# A minibinder on the surface of dihydrofolate reductase

The binder covered a patch of dihydrofolate reductase from Actinomycetaceae, centred on an exposed helix. On one side of that helix lay a loop bearing a phenylalanine; on the other lay an aspartate-bearing loop and a short stretch near the C-terminus. All structures and outcomes below were computed by modelling and, however plausible, remain untested by experiment.

Target sequence: MIWAQGHDRAIGREGGMAWHLPEDLAFFKRMTMGHPVIMGRRTWQSLGPTFQPLPGRKNIVLTRDGDFAAPGALVTASLDEAYKLARSDDADALVWIMGGAQIYEAGMALADGIVVTDVDIDVAGADAFAPMIPLDWETMDCAPDRGWHVADNGTRYRMTVYRRRRSGFDPGPLEAPELRAR

Starting binder, 70 residues: MSAYEKLGTLLVFWLPEEIFRRANRTFYKIKRASGNPEEFKRGFLGPLEEAIKDLPEEQKSLIRKTFNSI

Co-folded model of the target and the binder:
């Protein structure tokens, strides 16, 4: 699973993004490109028609609404079916769950690993939260090794990889080889 | 979401990451040096056009529309 969170695990406010962090969007794109992505209906709707479907990725929308249309995406009613659809072309595919909060909660039992961007911001009026990561998961990697990245707009952020013990989860490098922080 | 933020979102989605990161650094450098939106647009127009030059015309058109709305 992959998400960005502010302080106190905040991921949303008033049905929208709580911050603007283009460097995290670039990170998300790099980590997910070429891989299937599973999202809830609200997350799909938040992309808007300009970005629906996400290019270069098999888009899967999870909803119980049998009449929901998502042009350019596969629509299914269950996470197990979504996972099967994601791997229909490659049984060993790395699959990303990209939200929202309810889909992350449901995905905790299935996920091998989680990539979290911590954004150093208080989210006043937050109404959606990332799940707590169980203490028996291991921290596999982080970027930067200590302290924070500083975005071009001044926002501080850092990425952490968590994995279920013995899962073998490895999302690859957190930094672009040519684009180390500043 | 502001026109500045909408522009940034379009650029991150459609540009190669290296090109986006250079454009984003230039964006905030010029924005900090500009006293009003018109100064910003004059300063960033050249860097913007260079960054998007290889994109499809539909994408360029939306980027230009968003930029001009600043």
């Amino acid at each position: 699973m992959i998400w960005a969170q502010g302080h106190d695990r905040a991921i949303g406010r008033e049905g929208g993004m709580a911050w603007h962090l283009p460097e995290d969007l670039a990170f998300f794109k790099r980590m997910t490109m070429g891989h299937p992505v599973i999202m809830g209906r609200r997350t799909w709707q938040s992309l808007g028609p300009t970005f629906q479907p996400l290019p270069g990725r098999k888009n899967i929308v999870l909803t119980r609404d049998g009449d929901f249309a998502a042009p350019g995406a596969l629509v299914t009613a269950s996470l197990d079916e979504a996972y099967k659809l994601a791997r229909s072309d490659d049984a060993d595919a790395l699959v990303w769950i990209m939200g929202g909060a309810q889909i992350y909660e449901a995905g905790m039992a299935l996920a091998d690993g989680i990539v979290v961007t911590d954004v150093d911001i208080d989210v006043a009026g937050a109404d959606a939260f990332a799940p707590m990561i169980p203490l028996d998961w291991e921290t596999m990697d982080c970027a930067p090794d200590r302290g924070w990245h500083v975005a071009d707009n001044g926002t501080r952020y850092r990425m952490t990889v968590y994995r279920r013990r013995r899962s073998g989860f490895d999302p690859g490098p957190l930094e672009a080889p040519e684009l180390r922080a500043r | 979401m502001s026109a500045y933020e909408k522009l940034g979102t379009l650029l991150v989605f459609w540009l190669p990451e290296e090109i986006f990161r250079r454009a984003n650094r230039t964006f905030y450098k010029i924005k900090r040096a500009s006293g009003n939106p018109e100064e910003f647009k004059r300063g960033f127009l050249g860097p913007l056009e260079e960054a998007i030059k290889d994109l499809p015309e539909e994408q360029k058109s939306l980027i230009r529309k968003t930029f001009n709305s600043i």

The binder's first helix lay against target His20, Phe51 and the central helix, where backbone groups of binder Val12, Phe13 and Leu15 hydrogen-bonded to target Lys29. Its second helix ran past target Ala26, Arg30 and Glu23 toward Asp152 and Asn153. Each trial mutated the baseline, meaning the best design so far, and was compared with it.

## The second helix and the Asp152 loop

Trial 1 made E5D/N24S/L62I, and the modelled variant appeared to be a weaker binder. In the second helix, binder Asn24 had hydrogen-bonded to both target Glu23 and Asp152, whereas the shorter serine reached only Asp152. Binder Asp5 still rested on target His20, while Ile62, in the fourth helix, lost leucine's marginal contact with target Thr50. Binder Phe20 and Arg25 also stopped packing against target Ala26 and Asp152, respectively. Breaking the bridge between two carboxylates may have loosened the helix, although the three mutations could not be separated.

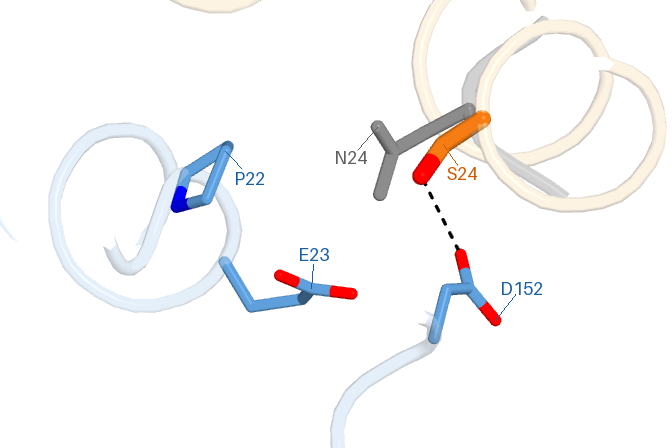
N24S near target Pro22, Glu23 and Asp152, with the old side chain in gray, the new one in orange and target residues in blue. Here and below, any dashes link polar atoms that lie close in one sampled model; the text follows the consensus of the predictions, so the two can differ.

Trial 2, E5Q/N24S/Y28H, sent predicted binding sharply downward. The model found no reliable placement for the binder, so only the old contacts could be read. Besides shortening Asn24 again, the mutations removed the charge of binder Glu5 beside target His20 and replaced binder Tyr28, which had lain against target Asp152 and Asn153. Histidine's smaller, more polar ring might have covered that loop less well.

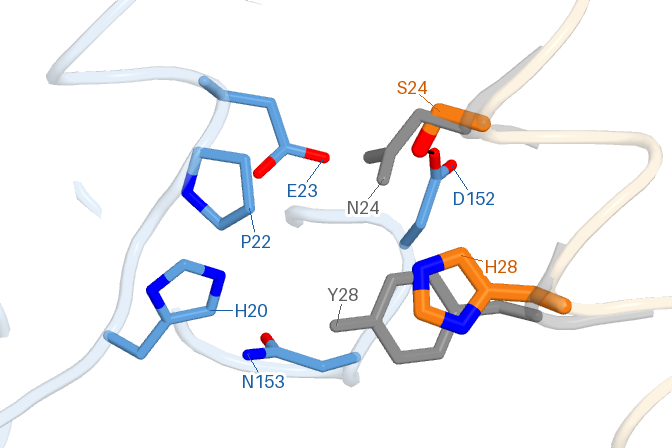
Y28H and N24S, with target Glu23, Asp152 and Asn153 among the residues drawn.

In trial 3, binding after F13I/R21W/Y28T was predicted to be much weaker, with no trustworthy bound arrangement. Binder Phe13 had packed against target Phe51 and Leu54, so this variant exchanged two interface rings, Phe13 and Tyr28, for smaller, β-branched side chains. Binder Arg21 had touched target Leu179 while sitting near the like charge of target Arg30. Tryptophan removed that charge but added rigid bulk, and any benefit was hidden in the combined result.

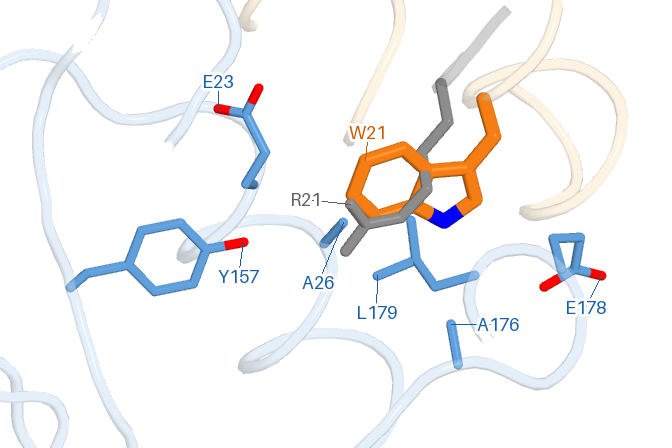
R21W near target Ala26, Glu178 and Leu179.

Trial 4 compared E17D/R21Q/R25K with the baseline, and its predicted binding was judged far worse. The complex could no longer be modelled with confidence. Binder Glu17 had packed on target Ala26 and formed a salt bridge with target Arg30; aspartate kept the charge but had less reach. Binder Arg25 had lain against target Asp152 and hydrogen-bonded to it, and lysine lacked its flat guanidinium group. Neutralizing binder Arg21 did not rescue the combination. Preserving charge at positions 17 and 25 had been no guarantee of preserving the fit.

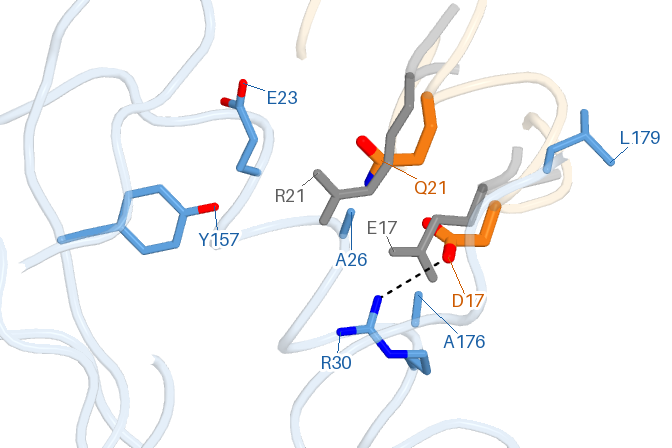
R21Q and E17D near target Ala26, Arg30 and Leu179.

## The Phe51 loop and the central helix

In trial 5, the W14F/F67L variant was predicted to recognize the target better. At the end of the first helix, binder Trp14 had touched target Thr50 and Phe51, while the smaller phenylalanine touched only Phe51. Binder Val12 gained a contact with target Pro22. Position 67, in the fourth helix, had no lasting contact with the target either before or after. A smaller ring may have let the first helix settle differently, or Leu67 may have altered the binder's own packing. Both mutations entered the baseline.

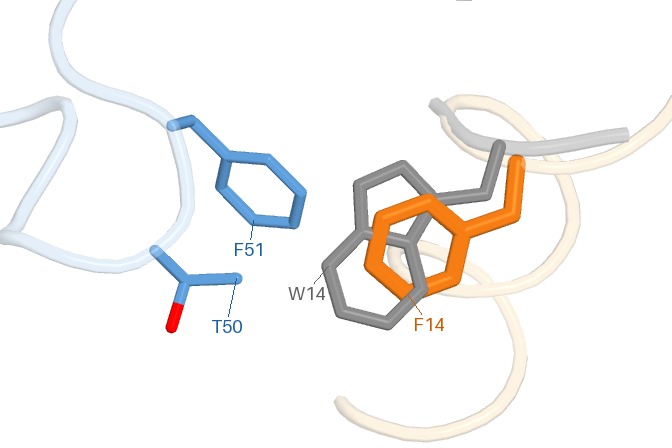
W14F beside target Thr50 and Phe51.

Trial 6 made T9D/E17I, which seemed a much weaker binder in the model and had no dependable docking position. Binder Thr9 had packed against target Phe51, and aspartate put a charge beside that nonpolar ring. Isoleucine at binder position 17 could in principle have packed on target Ala26, but could not replace the salt bridge to target Arg30. Either cost might have contributed.

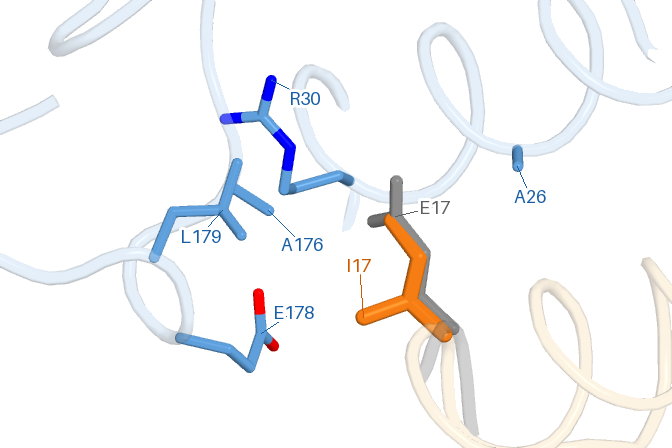
E17I near target Ala26, Arg30 and Leu179.

For F14L/E17L/F20V in trial 7, the predicted change in binding was steeply downward, and the binder's placement became uncertain. The salt bridge from binder Glu17 was again removed, along with two rings: binder Phe14 against target Phe51, and binder Phe20 against target Pro22 and Ala26. Proline and alanine offer a low, nonpolar surface that a broad ring covers well, and valine was probably too short to do the same.

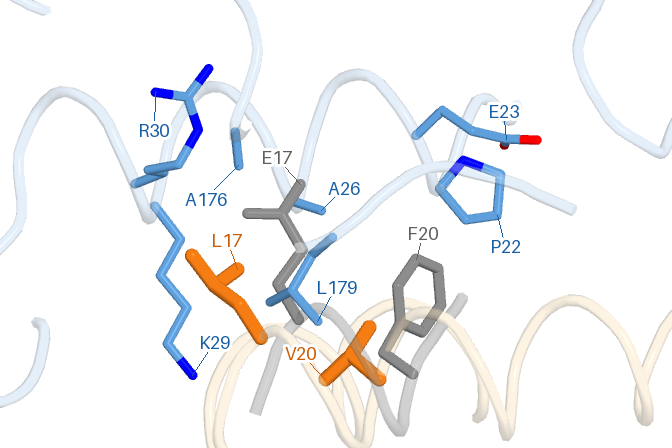
E17L and F20V near target Pro22, Ala26 and Arg30.

After E5A/N24Q in trial 8, binding was expected to be far weaker, and no convincing complex emerged. Alanine removed most of the binder side chain that had rested on target His20. Glutamine kept the amide of binder Asn24 but extended it by one carbon, possibly changing how the helix sat over target Glu23 and Asp152.

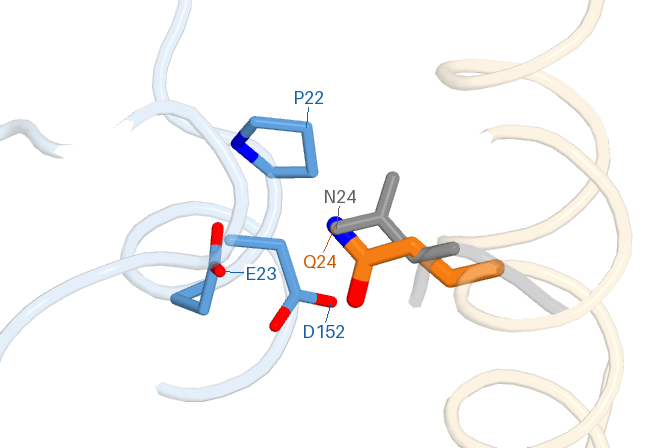
N24Q near target Pro22, Glu23 and Asp152.

Trial 9 set V12I/F14W against the baseline, and its computed binding was much worse. The model could not settle on a bound position. Binder Val12 had fitted against target Pro22, Leu25 and Ala26 while its backbone bonded to target Lys29, so even one extra carbon might have crowded the site. Tryptophan at binder position 14 had been compatible with docking in the starting design. That cast suspicion on Ile12, although Trp14 now shared the binder with Leu67.

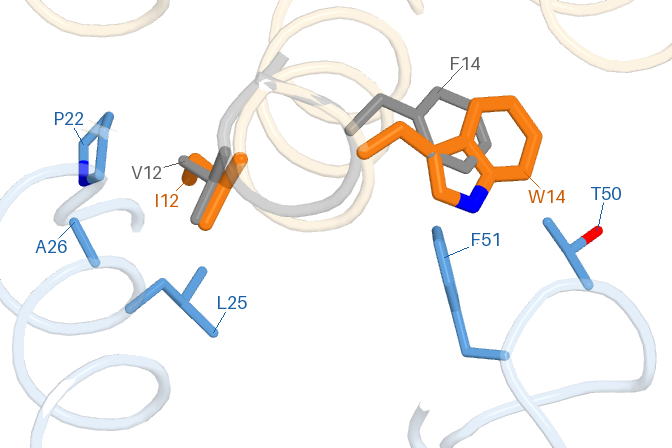
V12I and F14W with target Pro22, Leu25, Ala26, Thr50 and Phe51.

In trial 10, E5M/E17V/N24Y gave far poorer predicted recognition, without a credible binding mode. Methionine replaced the binder glutamate beside target His20, valine removed the salt bridge to target Arg30, and tyrosine put a large ring where a compact amide had linked target Glu23 and Asp152. Giving up several polar interactions for nonpolar bulk probably suited this charged surface poorly.

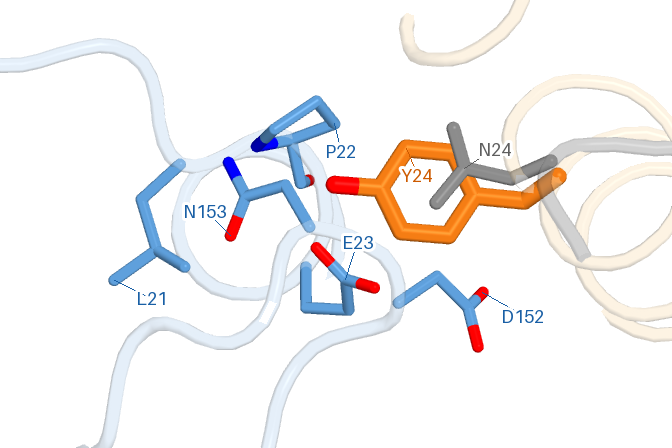
N24Y near target Pro22, Glu23 and Asp152, with the variant superimposed on the earlier design's pose.

## The first helix and its neighbours

Trial 11 made S2N/K6M/D54G, and the modelled variant appeared to be a stronger binder. Binder Lys6 had made no persistent contact, but methionine at this first-helix position packed against target Phe51. Binder Phe14 meanwhile lost its contact with that ring. Binder positions 2 and 54, both in loops, stayed out of steady contact. Methionine's flexible, nonpolar side chain suits an aromatic surface and was the likeliest explanation, though it was never tested alone. All three mutations were carried forward.

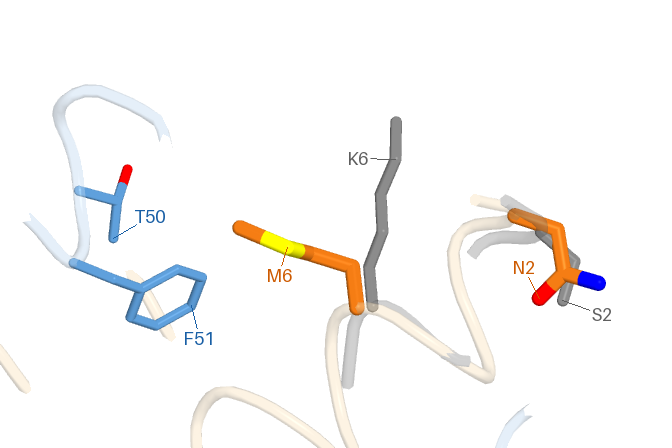
K6M and S2N, shown with target Thr50 and Phe51.

Trial 12, E5D/F13H/N24Q, moved predicted binding strongly downward. The mutated binder residues all kept their partners: Asp5 touched target His20, His13 retained its contacts with target Lys29 and Phe51, and Gln24 bonded to target Glu23 and Asp152, also packing against the latter. Farther along the helix, however, binder Arg25 and Arg32 lost their hold on target Asp152. The longer glutamine may have displaced its neighbours, and histidine may have been a poorer partner for the nonpolar Phe51.

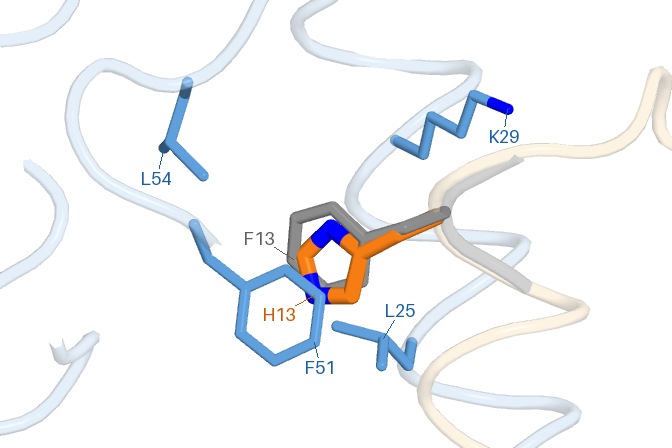
F13H near target Leu25, Lys29, Phe51 and Leu54.

In trial 13, binding after V12L/R25G/L62V was computed to be much weaker, leaving the bound geometry unresolved. Leucine, like isoleucine earlier, enlarged binder position 12 against the target's central helix. Glycine removed the binder side chain that had packed on target Asp152 and probably destabilized the second helix. Binder Leu62 had only grazed target Thr50, so shortening it presumably mattered less at the interface.

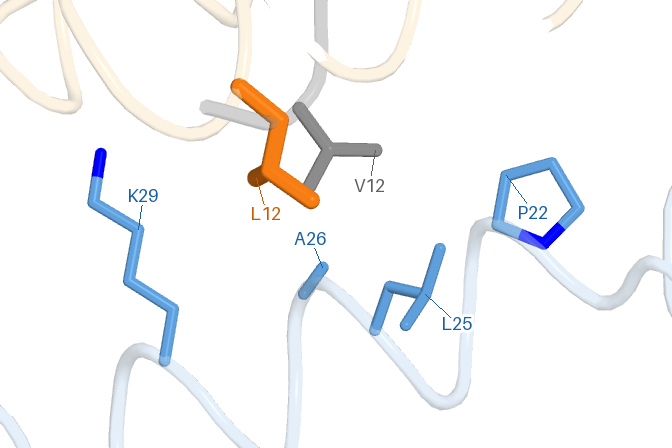
V12L beside target Pro22, Leu25, Ala26 and Lys29.

Trial 14 weighed T9D/F13W/K31R against the baseline, and its predicted binding was worse. Yet binder Trp13 kept the contacts with target Lys29 and Phe51 and also reached target Leu25, Phe28, Leu54 and Arg57. Binder Asp9 stayed against target Phe51, added target Leu25 and hydrogen-bonded to target His20, which also gained a hydrogen bond from the backbone of binder Glu5. Binder position 31 remained out of contact. These gains did not explain the outcome; partly burying a carboxylate or crowding in the larger ring might have outweighed them.

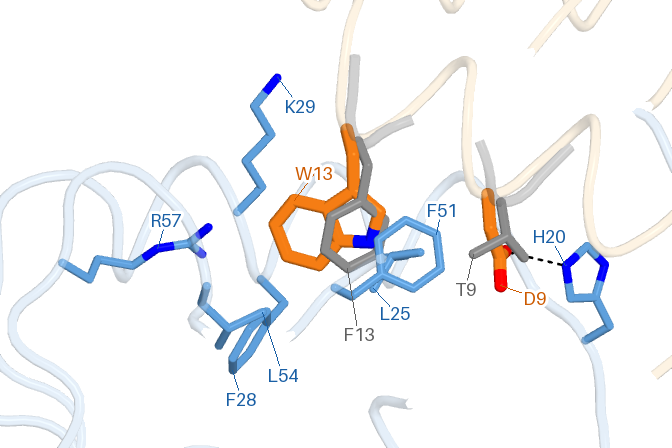
F13W and T9D near target His20, Leu25, Phe28, Lys29, Phe51, Leu54 and Arg57.

In trial 15, predicted recognition by the E5L/Y28V variant was far poorer. Binder Leu5 still packed against target His20 but could offer it no polar interaction. Binder Val28 touched target Asp152 without reaching Asn153, as tyrosine had done. Reduced coverage of that loop was consistent with the results for histidine and threonine at this position, though each had come with other mutations.

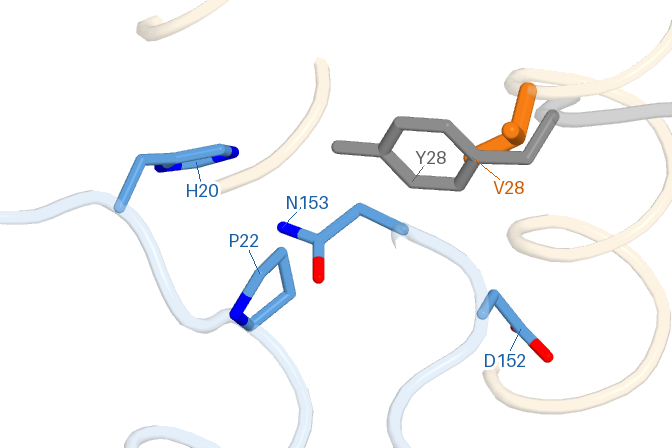
Y28V with target His20, Pro22, Asp152 and Asn153.

## The whole interface

The best design was the trial 11 variant, carrying S2N/K6M/W14F/D54G/F67L. Its interface was modelled confidently, and it was predicted to bind far better than the starting design.

Final binder sequence: MNAYEMLGTLLVFFLPEEIFRRANRTFYKIKRASGNPEEFKRGFLGPLEEAIKGLPEEQKSLIRKTLNSI

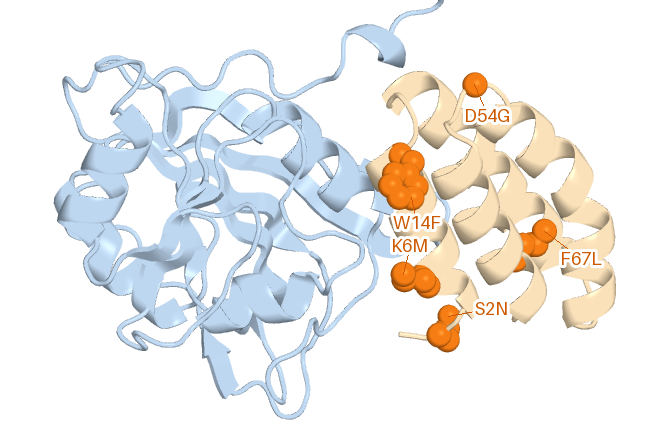
The final complex, with the target in pale blue, the binder in pale orange and the side chains that differ from the start as orange spheres.

Because every trial combined mutations, the preferences of individual positions remained inferences. Around target Phe51, the predictions favored uncharged packing from binder Met6, Thr9, Leu10 and Phe13, with phenylalanine at position 14 nearby. Against the central helix they favored a compact Val12, an aromatic Phe20, and the backbone hydrogen bonds from binder positions 12, 13 and 15 to target Lys29.

On the polar surface, they favored side chains of the appropriate length: binder Glu5 beside target His20, Glu17 reaching target Arg30, and Asn24 bridging target Glu23 and Asp152. Binder Arg25, Tyr28 and Arg32 held the Asp152 loop, and Arg21 remained against target Leu179 despite the nearby like charge. The changes to avoid, by these predictions, were enlarging Val12, placing aspartate at position 9, replacing Phe13, shortening or neutralizing Glu5 or Glu17, resizing Asn24, and shrinking Phe20, Arg25 or Tyr28.